Engineer: The target is a DUF4333 domain-containing protein from Geodermatophilaceae.

Target sequence: MALAVLVVVAASTMSSPLGGTRLDPAAVERAVADQFEDREGVALELSCADELPVRDGATYSCAGRTVDGEPVTISITLTGEDGDYTWAAS

Starting nanobody, numbered sequentially along its chain: EVQLVESGGGLVQAGGSLRLSCAASGFTTDNNLRTWYRQAPGKEREWVAAIDTDGRINYADSVKGRFTISRDNSKNTVYLQMNSLKPEDTAVYYCNVEKRLTPLLIRDYWGQGTQVTVSS

Modelled complex:
């Protein structure tokens, strides 16, 4: 029993939450940086984590810096399961 | 709903060959990245081979020259031909499909895996 359970558990770990839906970090970085520049009038360089899983209410931080050197933290918040999100600068 | 089913695993002696299949259902005729991974007990999942949306193929160094990935779009199936198998190839093999749903959104699909065991 225990040996069979261990084999099944090992195989099951491959179906972990890494599967499923995620935002493309490069696309989000470009979209948010463009929207930031439109709103604030200054260009932003933005770097987000390699994976941004879509879960309603999940929040991810991205590190940003304006071209004139000011650090900016961007929060990405998922709204629903369809990839919609909001963002805020701080 | 998209489902992926691996098949073709089994027990084979060192030096032998196996052909794995990954049949997908619930897909439209979209181009997507198809990747084979493997995981031996107690080890991290290892990337093995991929065929991208342009048909470009890449292999991990550990399998290059021995494994061949191919795709049959008419059957929505990806294959992994494994030749010159070694005991270190023993693992559960998984297929993965990355599908771009929108310019911002990517979805991963995984199969349940197929066991490959190579005896010496």
């Amino acid at each position: 029993m225990a040996l069979a359970v261990l084999v099944v558990v090992a195989a099951s770990t491959m179906s972990s939450p890494l599967g499923g839906t995620r935002l493309d970090p490069a696309a989000v970085e470009r979209a948010v940086a463009d929207q930031f520049e439109d709103r604030e009038g200054v260009a932003l360089e933005l770097s987000c984590a390699d994976e941004l899983p879509v879960r309603d209410g999940a929040t991810y931080s991205c590190a940003g810096r304006t071209v004139d050197g000011e650090p900016v933290t961007i929060s990405i918040t998922l709204t629903g399961e369809d990839g919609d999100y909001t963002w805020a600068a701080s | 709903e998209v489902q992926l089913v691996e098949s073709g695993g089994g027990l084979v002696q060192a030096g032998g060959s196996l052909r794995l299949s990954c049949a997908a259902s619930g897909f439209t005729t979209d181009n997507n990245l198809r990747t084979w991974y493997r995981q031996a007990p107690g080890k991290e999942r290892e990337w093995v081979a991929a065929i991208d949306t342009d048909g470009r193929i890449n292999y991990a160094d550990s399998v290059k020259g021995r494994f061949t990935i191919s795709r049959d779009n008419s059957k929505n199936t990806v294959y992994l031909q494994m030749n010159s198998l070694k005991p270190e190839d023993t693992a559960v093999y998984y297929c993965n499909v990355e599908k771009r749903l929108t310019p911002l959104l990517i979805r991963d699909y995984w199969g349940q895996g197929t066991q490959v065991t190579v005896s010496s």

All structures and binding effects discussed here are computed, not measured.

What does P103->T + D108->K do to the binder?

Analyst: It is predicted to be strongly deleterious, and no reliable pose emerges. Binder P103 only grazes the target, whereas D108 makes a backbone hydrogen bond with target G20 and a salt bridge with target R22. Lysine may repel that arginine, though the two mutations cannot be separated.

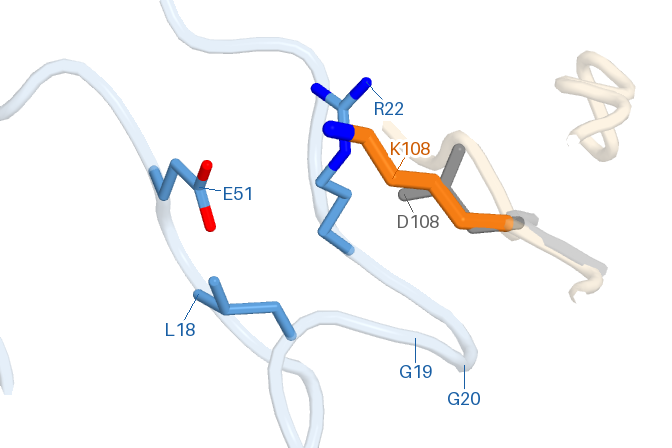
D108->K near target G20 and R22, with the old side chain gray, the new one orange and target residues blue. Dashes in these pictures mark polar contacts in a single prediction; only those that persist from model to model count as bonds in the text.

Engineer: What about R107->K?

Analyst: That is predicted to be neutral, so the starting design remains the baseline. Arginine packs against target T21 and hydrogen-bonds to it, while lysine only brushes target G19, G20 and T21. The arginine's contacts therefore seem dispensable.

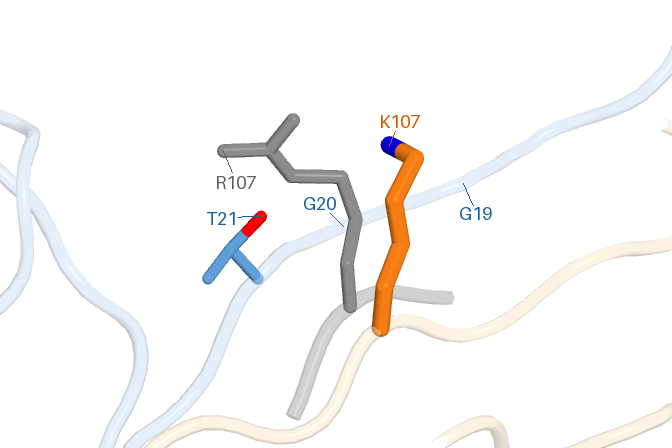
R107->K beside target G19, G20 and T21.

Engineer: And E98->N + L104->I?

Analyst: The modelled interface deteriorates sharply, leaving the binder's placement uncertain. Neutral asparagine cannot keep E98's salt bridge to target R22. Isoleucine branches closer to the backbone than leucine and may also fit differently against target A27 and V28.

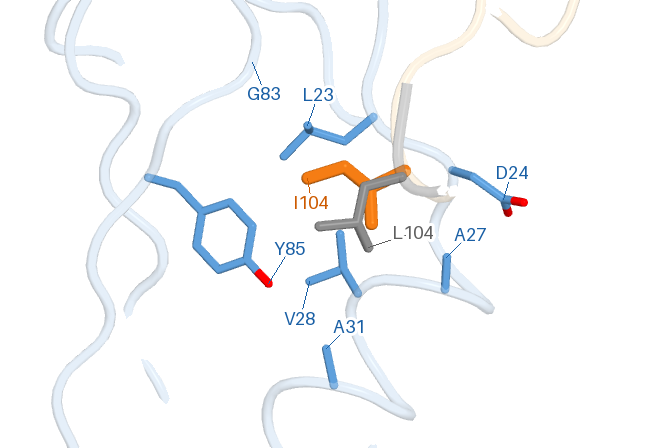
L104->I with target D24, A27 and V28.

Engineer: How does L104->N + I106->H fare?

Analyst: It gives a large predicted loss, with no dependable pose. In the baseline, L104 rests on the target helix and I106 on target R22 and D24, and both make backbone hydrogen bonds to the target. More polar side chains may support that arrangement poorly.

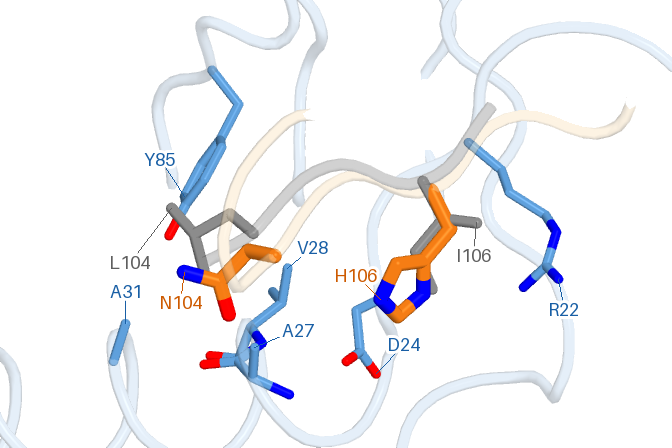
L104->N + I106->H with target R22, D24, A27 and V28.

Engineer: What happens with R100->S + L105->N?

Analyst: The modelled interaction gets much weaker, and the new contacts cannot be assigned. Serine gives up R100's salt bridge with target D24, while asparagine puts a polar amide where L105 lies against target T21, L23 and G83. Either could be responsible.

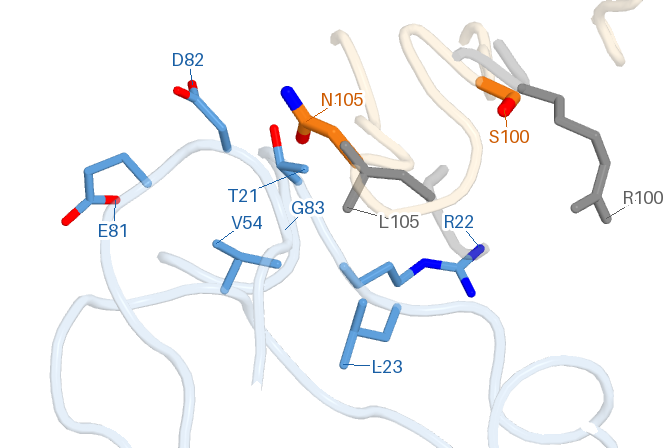
R100->S + L105->N near target T21, L23 and G83.

Engineer: And L105->A + R107->G + D108->L?

Analyst: This variant is predicted to destabilize the complex, and its pose is unresolved. It trims away both side chains that pack against target T21 and removes a charge partner of target R22, so several losses may add up.

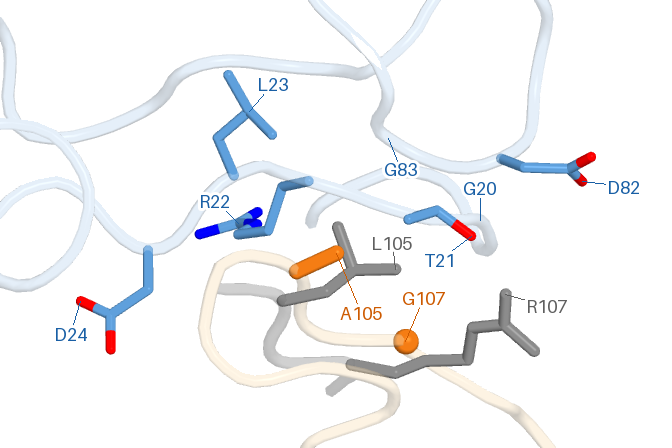
L105->A + R107->G with target T21, L23 and G83.

Engineer: What does R34->K + L104->F do?

Analyst: Predicted binding is about unchanged, and the baseline stays. Binder position 34, in CDR1, has no consistent target contact with either residue. In a shifted pose, F104 keeps leucine's contacts and also reaches target A31 and Y85. There seems to be room for a ring, although the pair brings no net benefit.

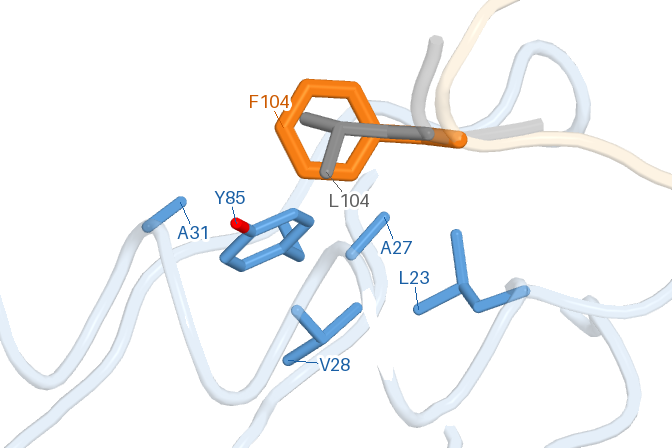
L104->F beside target A27, V28, A31 and Y85.

Engineer: How about P103->L + R107->P?

Analyst: A large predicted loss follows, without a trustworthy pose. P103 hardly meets the target, and R107's contacts with target T21 appear dispensable, so backbone shape is a plausible cause. One proline disappears, and another lands between binder I106 and D108, whose backbones both bond to the target strand.

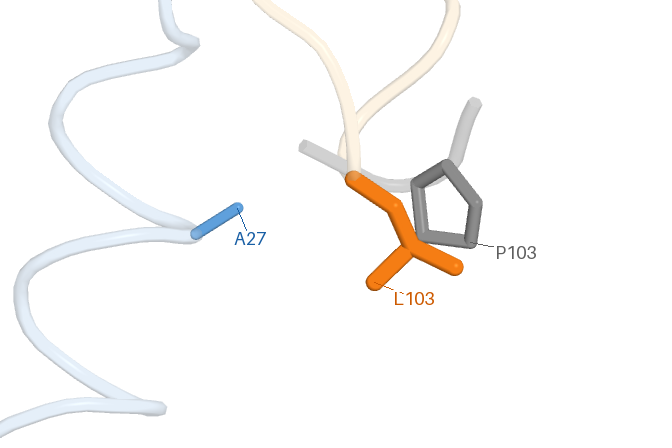
P103->L near target A27.

Engineer: And P103->I + I106->V + D108->L?

Analyst: The combination is predicted to be highly deleterious, with no clear docking position. Valine shortens the side chain lying on target R22 and D24, leucine cannot form D108's salt bridge, and losing proline may loosen the loop. Their separate shares are unknown.

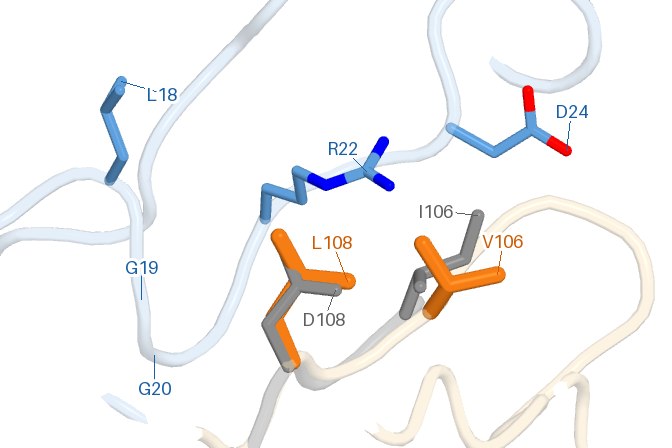
I106->V + D108->L with target G20, R22 and D24.

Engineer: What comes of R100->H + L105->P + R107->Y?

Analyst: The modelled interface deteriorates severely, and the binder cannot be placed reliably. Mostly uncharged histidine is probably a poor replacement for arginine opposite target D24. Proline constrains the backbone where L105 packs, and tyrosine changes the group facing target T21.

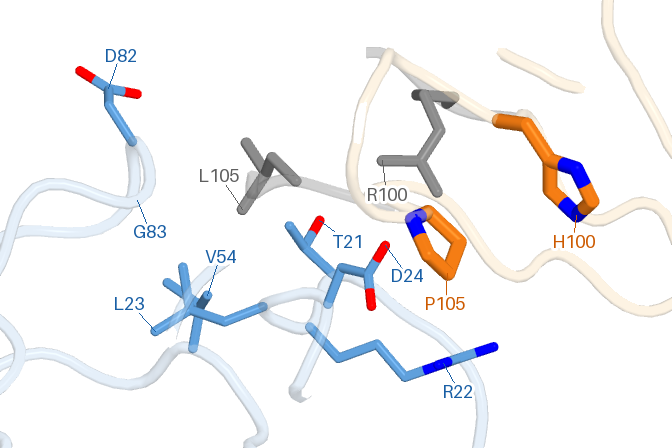
R100->H + L105->P near target T21, L23, D24 and G83.

Engineer: What about E98->Y alone?

Analyst: It is predicted to destabilize the complex greatly, leaving no credible pose. Tyrosine cannot form glutamate's salt bridge with target R22. As a single mutation, it suggests that this charge pair matters, though the ring's bulk could also interfere.

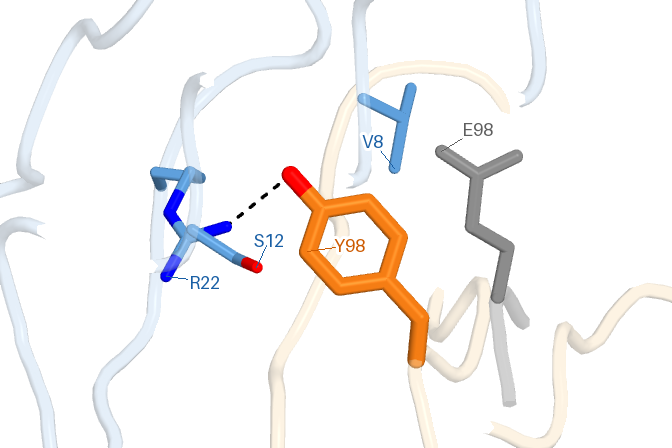
E98->Y with target V8, S12 and R22.

Engineer: And Y109->W?

Analyst: That is a predicted gain, and it becomes the baseline. Neither residue touches the target consistently, so direct contacts do not explain it. The pose shifts: binder Y37 meets target M14, and R107 packs against target G20 but loses its hydrogen bond to target T21. Binder D108 trades its salt bridge with target R22 for a hydrogen bond to the G20 backbone, so that bridge appears optional.

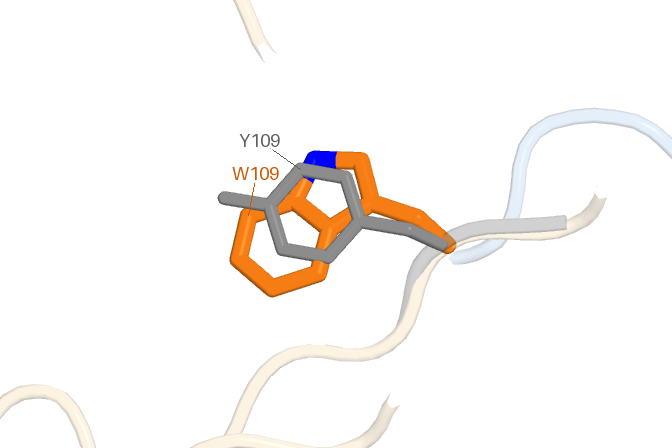
Y109->W, with no target residue close enough to be drawn.

Engineer: With W109 in place, what does L104->E + D108->Y do?

Analyst: The modelled interaction gets stronger, and both mutations carry forward. Each position keeps its backbone-to-backbone hydrogen bond. E104 still touches target A27 but leaves target V28, and now packs against and hydrogen-bonds to target Y85. Y108 lies along target G19 through R22, where the glycines plausibly leave flat backbone open to a ring.

The pose moves again, giving binder W110 a backbone hydrogen bond with target L18 and bringing binder Q112 against that leucine. Binder Y37, R107 and W110 lose contacts with target M14, T21 and S16, respectively. Neither mutation can take sole credit.

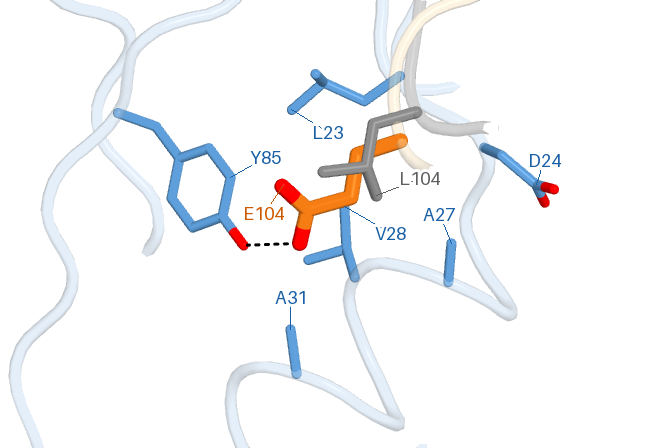
L104->E with target D24, A27, V28 and Y85.

Engineer: How does E98->L + Y108->K compare with that baseline?

Analyst: It is a large predicted loss, with the pose left undetermined. Leucine removes the salt bridge to target R22, and lysine replaces the ring on the target strand with a positive charge, possibly an unwelcome neighbor for that same arginine.

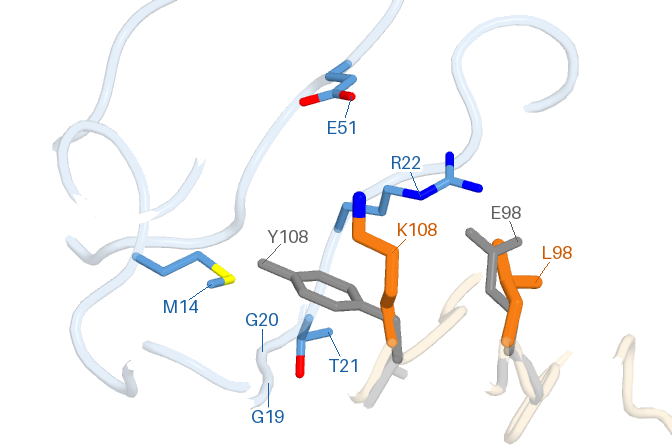
E98->L + Y108->K near target G19, G20, T21 and R22.

Engineer: And I106->R + R107->H?

Analyst: The modelled interaction becomes far weaker, and no placement is convincing. R107 only skims the target in this baseline, while I106 sits against target R22 and D24. Exchanging that compact hydrophobic group for a long, charged one is the likelier cause, but it is not isolated.

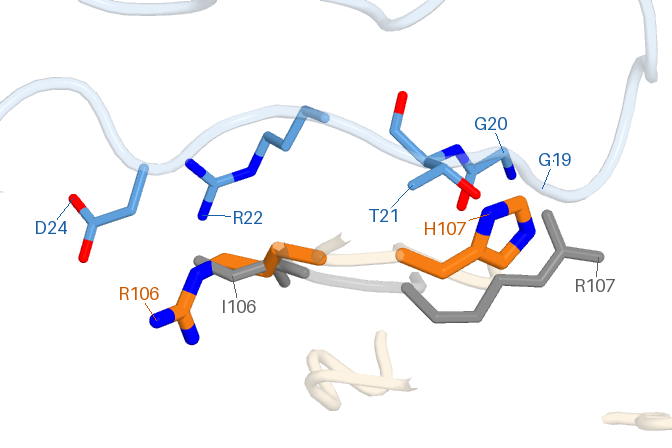
I106->R + R107->H with target G20, T21, R22 and D24.

Engineer: What about L105->V + R107->K + Y108->W?

Analyst: The modelled interface improves, making this the baseline. V105 keeps leucine's contact with target G83 but lets go of target T21, which K107 now packs against and hydrogen-bonds to. W108 covers target G19 through T21 and retains the backbone bond to G20, without tyrosine's contact with target R22. The pose shifts, and binder E104 gains packing against target V28. R107->K alone is neutral in the starting design, so any contribution from it probably depends on its surroundings.

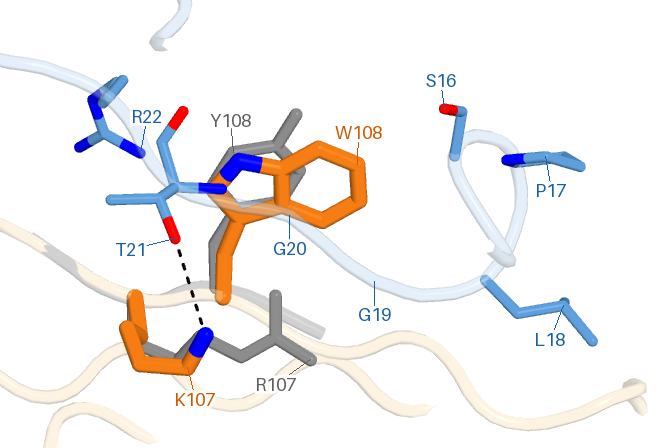
R107->K + Y108->W beside target G19, G20, T21 and R22.

Engineer: And E104->K + V105->I + I106->P?

Analyst: That is predicted to be strongly deleterious, with no well-defined pose. Lysine reverses the charge beside target Y85, and isoleucine adds bulk at target G83. Proline lacks an amide hydrogen, so it may break the backbone pairing of I106 with target R22.

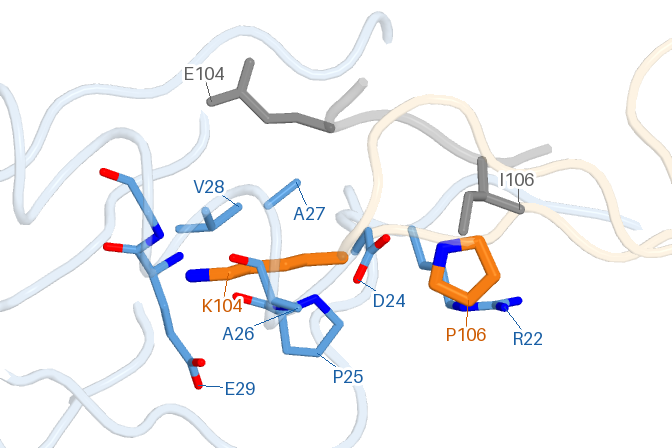
E104->K + I106->P near target R22, D24, A27 and V28.

Engineer: Which design comes out best overall?

Analyst: The one carrying L104->E + L105->V + R107->K + D108->W + Y109->W. It shows a large predicted gain over the start, with moderate confidence in its modelled interface.

Its sequence is: EVQLVESGGGLVQAGGSLRLSCAASGFTTDNNLRTWYRQAPGKEREWVAAIDTDGRINYADSVKGRFTISRDNSKNTVYLQMNSLKPEDTAVYYCNVEKRLTPEVIKWWWGQGTQVTVSS

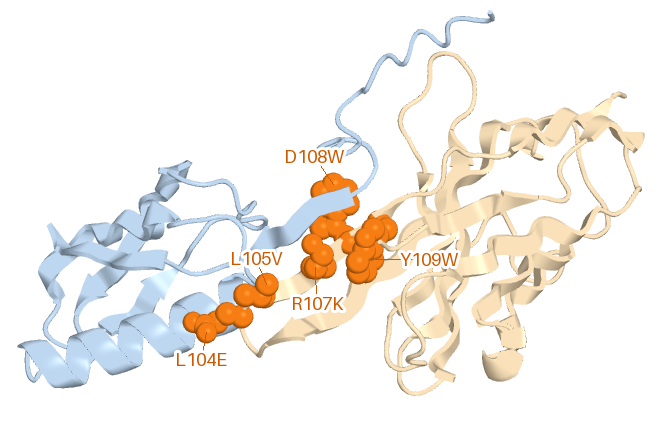
The whole final complex, with the target pale blue, the binder pale orange and side chains that differ from the start as orange spheres.

Engineer: What does this target want from a binder?

Analyst: The predictions favor a CDR3 that runs along the target strand and its flanking loops, with binder positions 104, 106, 108 and framework 110 making backbone hydrogen bonds to target D24, R22, G20 and L18, respectively. Two charge pairs accompany it: binder E98 with target R22, and binder R100 with target D24.

Among the binder's other side chains, they favor glutamate at 104 to reach target Y85, hydrophobic residues at 105 and 106, and an aromatic ring at 108 over the target glycines. Lysine or arginine suits 107, and tryptophan at 109 seems to help indirectly.

They disfavor replacing E98, placing proline within 105 to 107, or putting positive charge at 104, 106 or 108. Only the E98 warning has support from a single mutation, while the others are inferred from combinations.